# A minibinder against a death-on-curing family toxin

The target was a type II toxin-antitoxin system death-on-curing family toxin from Paenibacillus.

Target sequence: MYIQLTPRQIMEIHDAELAESNGLAGIREPGYLDFISEKPFSVVFGEEQYPGLFYKAAVLMEGLITSHCFYDANKRTGVLVTYVFLGLNGFELDADPEELFNVAILVATKKIGIQALAAWLEKNSYKNG

Starting minibinder: MSKKEKREIYRKRFKEFKKILTALIASDDPGTSLSERLKESLSPETREAFKEFIEFLKRIDDV

Modelled complex:
Amino acid sequence: MYIQLTPRQIMEIHDAELAESNGLAGIREPGYLDFISEKPFSVVFGEEQYPGLFYKAAVLMEGLITSHCFYDANKRTGVLVTYVFLGLNGFELDADPEELFNVAILVATKKIGIQALAAWLEKNSYKNG
Amino acid sequence: MSKKEKREIYRKRFKEFKKILTALIASDDPGTSLSERLKESLSPETREAFKEFIEFLKRIDDV
């Protein structure tokens, strides 16, 4: 149904971002990266926990931004991974940069809920032709 | 060139970056790191847009 990003793919995005910066390399919590990668596709008693593309994207973005899976660049990785996740699934996230910055801060400070984040992502995403 | 025109040029280049990044991730099992594949795939202009976006995003880390 929807394309899931693997832990390896997320790690590669993180490492590519760090190649452009003087960040501290490495994964702090390897098991948590596995968990976050799979969480959007979680099924409990036959029920999808996060039905819908943008709900899954919000879970992924929130998990990466808040989890401290990496020693550095967790917030930036969460943003870039969200772009790629939506792109793999046929949508382009195209938001005003300052609005994106503000939403990422709300996610990082836990001042936006998953449903509201999903709605924002959907409002600012456009189907690739 | 005005600030508005510069932002539109960077928006277009960043759109191209997102498209290339997604395509490279979608490739099966690359033996070469994503960083090196981006280096080979991005024009200098598109790579500059990526760098500017990363510098913008680094501001998030200050919170």

All structures and binding effects described here were predicted by computation, and none was measured.

## The flanks of helices 1 and 3

The first variant combined K18V, P30E and R47Y. In the starting binder, K18 lay against target Y83, formed a salt bridge with E92 and hydrogen-bonded to the L93 backbone. Binder P30 had no steady contact, and R47 paired with target E20.

The takeaway for this combination was that predicted binding improved. V18 kept only the Y83 contact, E30 grazed target R8, and Y47 rested on E20 and hydrogen-bonded to it. Binder K15 also gained a salt bridge with target D94. Replacing long, flexible side chains may have helped, although no mutation was isolated. This variant became the parent, the design on which further mutations were made.

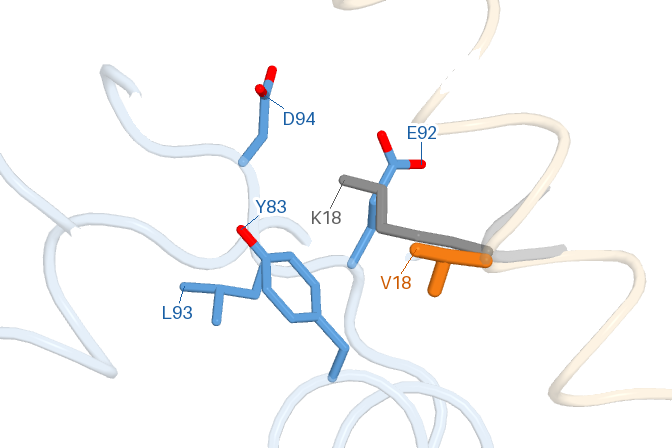
K18V is shown with target Y83, E92, L93 and D94, the old side chain in gray, the new one in orange and the target residues in blue. In every panel, a dashed line is a polar contact in that particular model; a bond that most other predictions lack is treated as absent in the text.

F14Y and K58Y placed tyrosines at binder positions that touched target Y83 and R76, respectively. Swapped into the parent, the pair severely impaired predicted binding and was dropped. Y14 still met Y83, but Y58 scarcely reached R76. A poorly accommodated hydroxyl at 14 or looser packing at 58 could have been responsible.

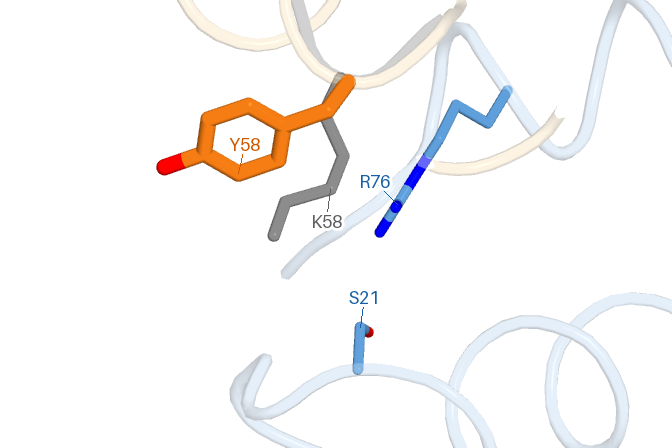
Binder K58Y is shown beside target S21 and R76.

## Aliphatic contacts and a connecting loop

The next variant carried I25V, L42A and V63N. Binder I25 contacted target Q9, I13 and V84, with a backbone hydrogen bond to Q9; L42 had no steady partner, and V63 brushed target I105. Here the mutations kept predicted binding about steady, and the parent was retained. V25 preserved the isoleucine's contacts, while A42 stayed clear of the target and N63 only skimmed it, which probably explained the indifference.

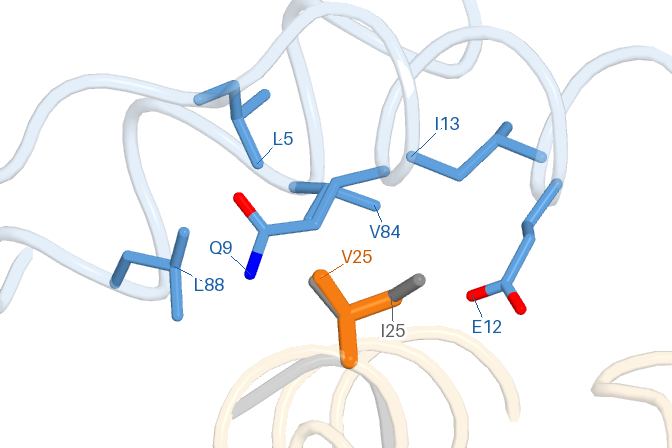
Binder I25V is shown among target residues including Q9, I13 and V84.

L42S then changed the same binder loop residue alone. The takeaway for L42S was that modelled binding held steady, so the parent stayed. Like leucine and alanine, serine made no lasting target contact, suggesting that this position contributed little to recognition.

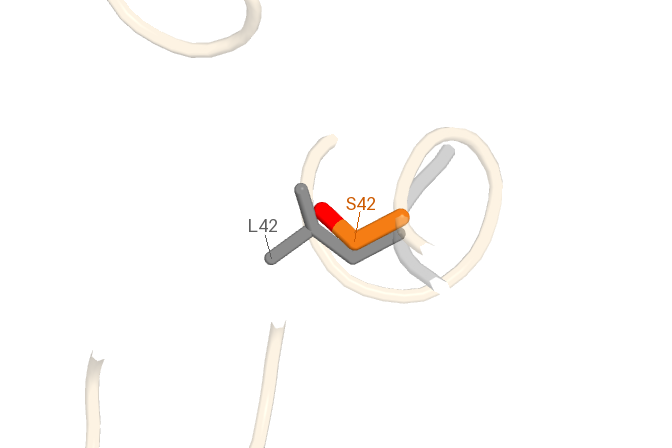
Binder L42S is shown, with no target residue close enough to be drawn.

L34F and I60V followed. Binder L34 sat against target E12, I13 and A16, and binder I60 against target K75 and F101. Introduced into the parent, the pair weakened predicted binding and was not kept. F34 lost I13, and neighboring S35 lost A16, whereas V60 kept its partners and added target I105. The ring may have fitted the leucine's site poorly, though the shorter valine could also have carried a cost.

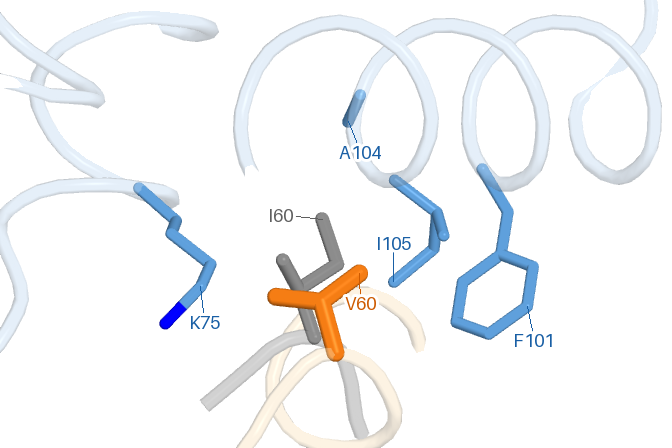
Binder I60V is shown with target K75, F101, A104 and I105.

## The C-terminal tail and the charged rim

D61G removed a binder side chain that formed a salt bridge with target R76 but also lay near the like charge of target D72. Here the mutation raised predicted binding, and the variant became the parent. G61 only brushed target K75, while binder I54 gained contact with target R76 in place of E17, and L57 reached target F101. Relief of repulsion, or a more flexible tail, apparently outweighed the lost salt bridge.

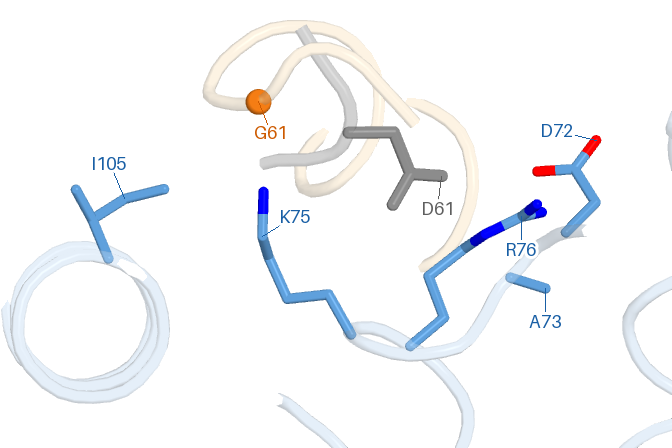
Binder D61G is shown near target residues including D72, K75 and R76.

Y47F deleted the hydroxyl from the binder tyrosine that lay against target E20 and hydrogen-bonded to it. The takeaway for Y47F was that computed binding hardly changed, and the parent kept tyrosine. F47 still rested on E20, so the hydrogen bond appeared dispensable while the ring remained.

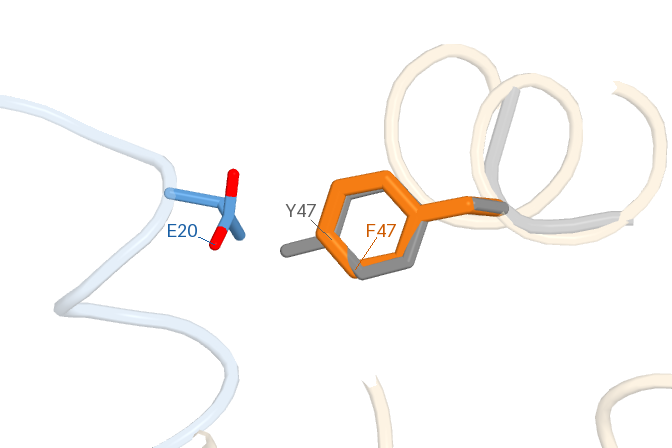
Binder Y47F is shown beside target E20.

R37H replaced an arginine in binder helix 2 that formed a salt bridge with target E12. Placed in the parent, this single mutation sharply impaired predicted binding and was discarded. H37 made no steady target contact. Histidine, shorter and mostly uncharged at neutral pH, probably could supply neither the reach nor the charge that suited E12.

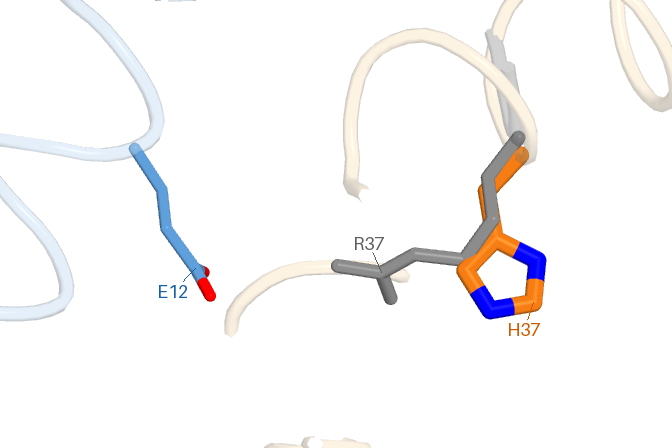
Binder R37H is shown beside target E12.

R11F, E30K and Y47W came together. Binder R11 formed a salt bridge with target D94 and hydrogen-bonded to the backbone of D94 and A95. E30 by then paired with target R8, and Y47 engaged target E20. Here the mutations greatly lowered predicted binding, leaving the parent in place.

F11 lay against target P97 and L100, K30 brought a positive charge close to R8, and W47 touched E20 without a hydrogen bond. Since that bond had seemed dispensable, the disrupted charge pairs were plausible causes, although the bulk of tryptophan could not be excluded.

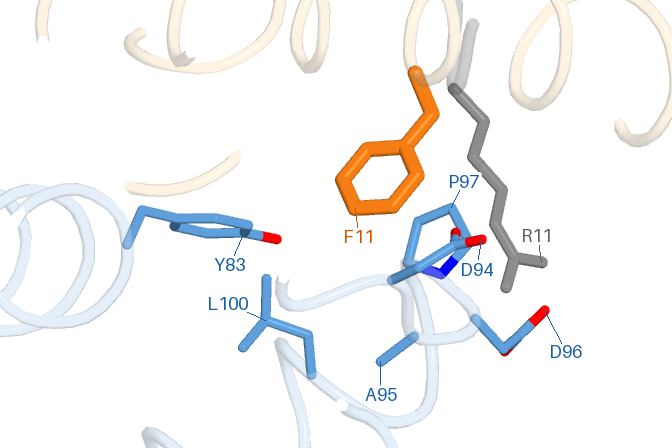
Binder R11F is shown with target residues including D94, A95, P97 and L100.

K19R and V63N altered binder residues that only grazed target E92 and D72, respectively. The takeaway for this pair was that predicted binding improved, and both mutations entered the parent. R19 formed a salt bridge with E92, which binder K15 relinquished, and N63 made backbone hydrogen bonds with target D72 and N74. Either site could have supplied the gain. V63N had appeared in a neutral variant earlier, but with other companions and with D61 still present.

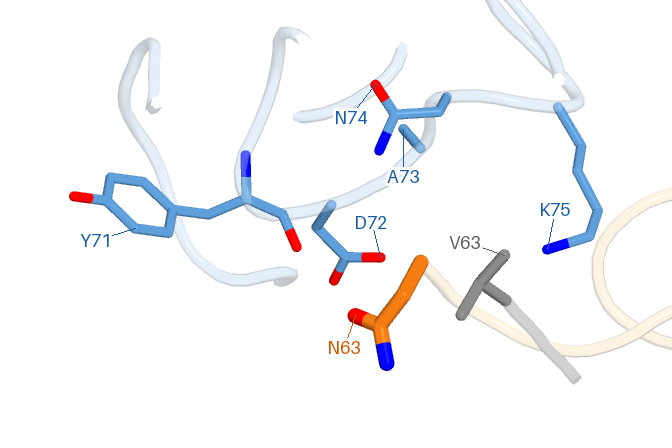
V63N is shown near target residues including D72 and N74, with the old binder laid onto the new pose.

## Aromatic contacts and the target's D94 loop

F50W enlarged a binder ring that lay against target E17 and E20. Swapped into the parent, it left predicted binding essentially unaltered and was not adopted. W50 added contact with target A16 and a hydrogen bond to E17, but binder R37 lost its salt bridge with target E12. The gains and losses may have cancelled.

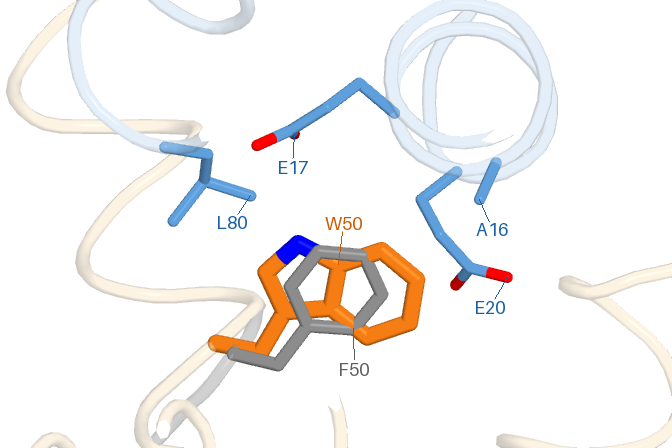
Binder F50W is shown with target A16, E17, E20 and L80.

The next variant combined R7L, Y10L and K58Q. Binder R7 paired with target D96, both R7 and Y10 touched target P97, and K58 lay along target R76. Here the mutations lowered predicted binding steeply, and none was kept. L7 contacted P97 and E98 without the salt bridge, L10 had no steady contact, and Q58 still met R76. Binder F53 also lost target V79 and L80, so the cost may have extended beyond the mutated sites.

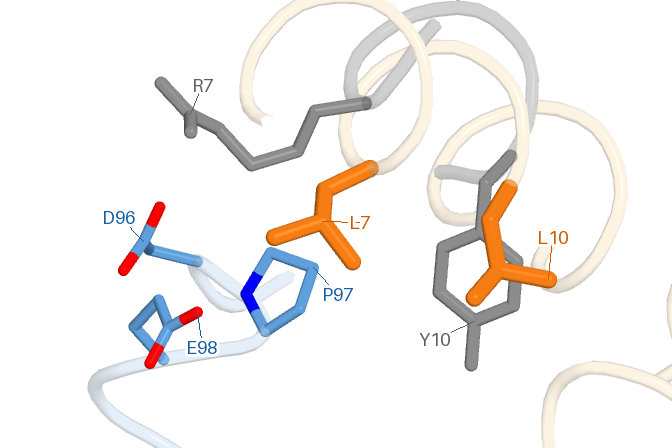
Binder R7L and Y10L are shown with target D96, P97 and E98.

R11D, L34E and I60G changed a residue in each binder helix. R11 engaged target D94 and A95, L34 met target E12, I13 and A16, and I60 nestled among target K75, F101, A104 and I105. The takeaway for this set was that predicted binding deteriorated greatly, and the parent stood.

D11 merely brushed target P97, E34 faced the like charge of E12, and G60 retained only glancing contacts. Binder R37 also lost its bridge to E12. Adding acids beside an acidic surface and stripping away a hydrophobic side chain could each have contributed.

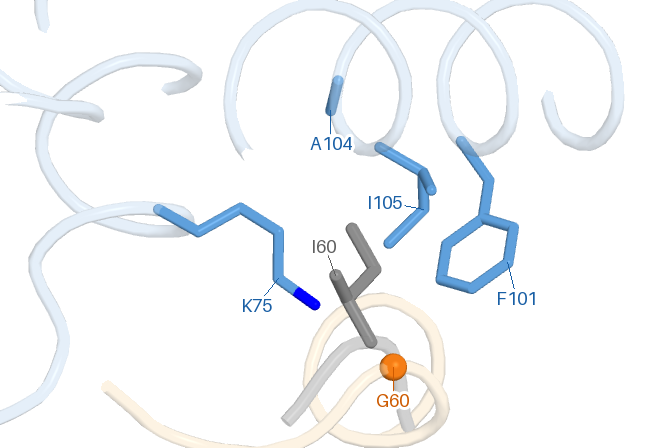
Binder I60G is shown with target K75, F101, A104 and I105.

F17Y, R19E and A26I all lay in binder helix 1, where F17 touched target L80, R19 paired with target E92, and A26 grazed target L88. Introduced into the parent, they strongly impaired modelled binding and were dropped. Y17 kept L80 and I26 settled against L88, but E19 had no steady contact. Charge reversal near E92 was a plausible cause, even though binder K15 resumed that salt bridge; a hydroxyl beside L80 or crowding at 26 might also have mattered.

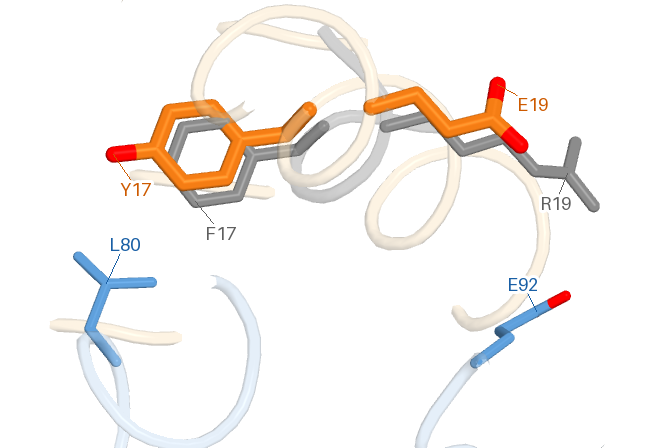
Binder F17Y and R19E are shown with target L80 and E92.

Y47R restored the starting residue in place of the binder tyrosine that rested on target E20. Here the mutation lowered predicted binding, so tyrosine stayed. R47 recovered its salt bridge with E20, but the ring's packing was gone. Together with the neutral Y47F result, this suggested that a ring of that size served better than a complementary charge, and that R47Y had contributed to the first gain.

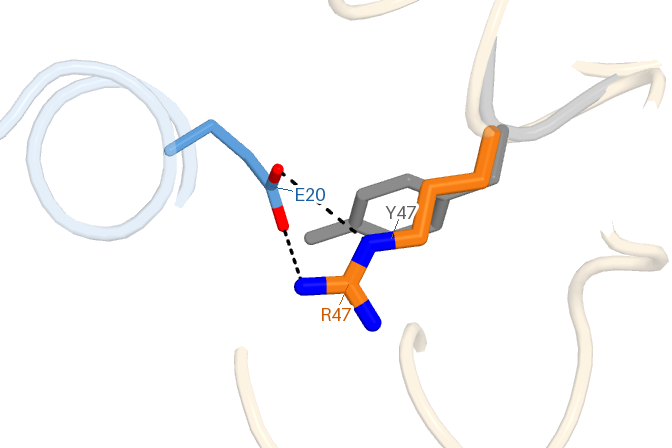
Binder Y47R is shown beside target E20.

I25V was next paired with F50G. Binder I25 contacted target Q9, I13 and V84, while F50 lay against target E17 and E20. The takeaway for this pair was that computed binding deteriorated, and the parent was retained. V25 again preserved its contacts, whereas G50 had no steady partner. Glycine was the likelier cause, since it removed the ring and tends to destabilize helices, but it was not tested alone.

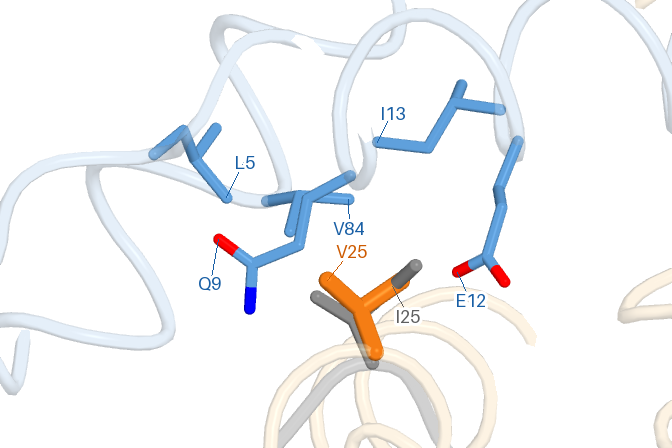
Binder I25V is shown with target L5, Q9, E12, I13 and V84.

R11Q and K15H replaced binder residues that both formed salt bridges with target D94. Swapped into the parent, they impaired predicted binding and were not kept. Q11 touched target P97 instead, while H15 hydrogen-bonded to D94. Neutral polar groups apparently substituted poorly for positive charges here, consistent with the predicted losses in the other variants lacking R11.

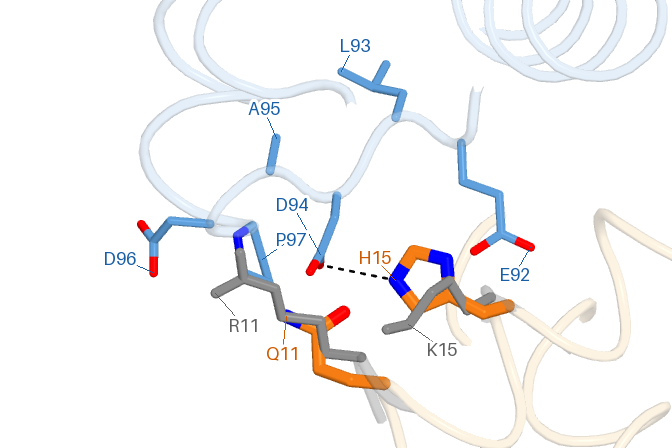
Binder R11Q and K15H are shown along the target segment from E92 to P97.

## The assembled interface

The best design carried K18V, K19R, P30E, R47Y, D61G and V63N. It was predicted to bind far better than the starting minibinder, and its interface was modelled with confidence.

Final sequence: MSKKEKREIYRKRFKEFVRILTALIASDDEGTSLSERLKESLSPETYEAFKEFIEFLKRIGDN

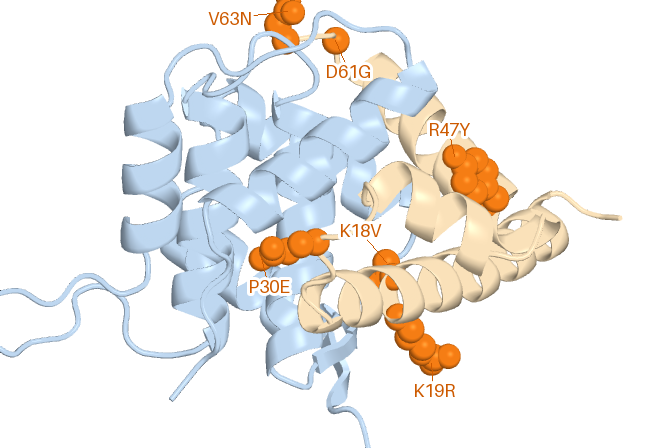
The final complex is shown with the target in pale blue, the binder in pale orange and the side chains that differ from the start as orange spheres.

The predictions favored positive binder side chains facing much of the target's acidic rim: R37 at E12, R11 and K15 at D94, R19 at E92, and R7 at D96. The evidence was clearest for R37, which was mutated alone. Salt bridges were not always preferred, however. Tyrosine or phenylalanine at binder position 47 suited target E20 better than arginine, and glycine at 61 was favored over an aspartate lying between target D72 and R76.

Hydrophobic binder residues carried much of the remaining interface. F14, F17, V18, L21, F53 and L57 covered the target helix bearing V79, L80, Y83 and V84. The favored designs also had isoleucine or valine at 25, leucine at 34, phenylalanine or tryptophan at 50, and isoleucine at 60 against target F101, while loop position 42 tolerated small residues. Although much of the evidence came from combined mutations, the predictions argued against neutralizing or reversing the basic contacts, placing new charges beside like charges on the target, and reducing well-packed helical side chains to glycine.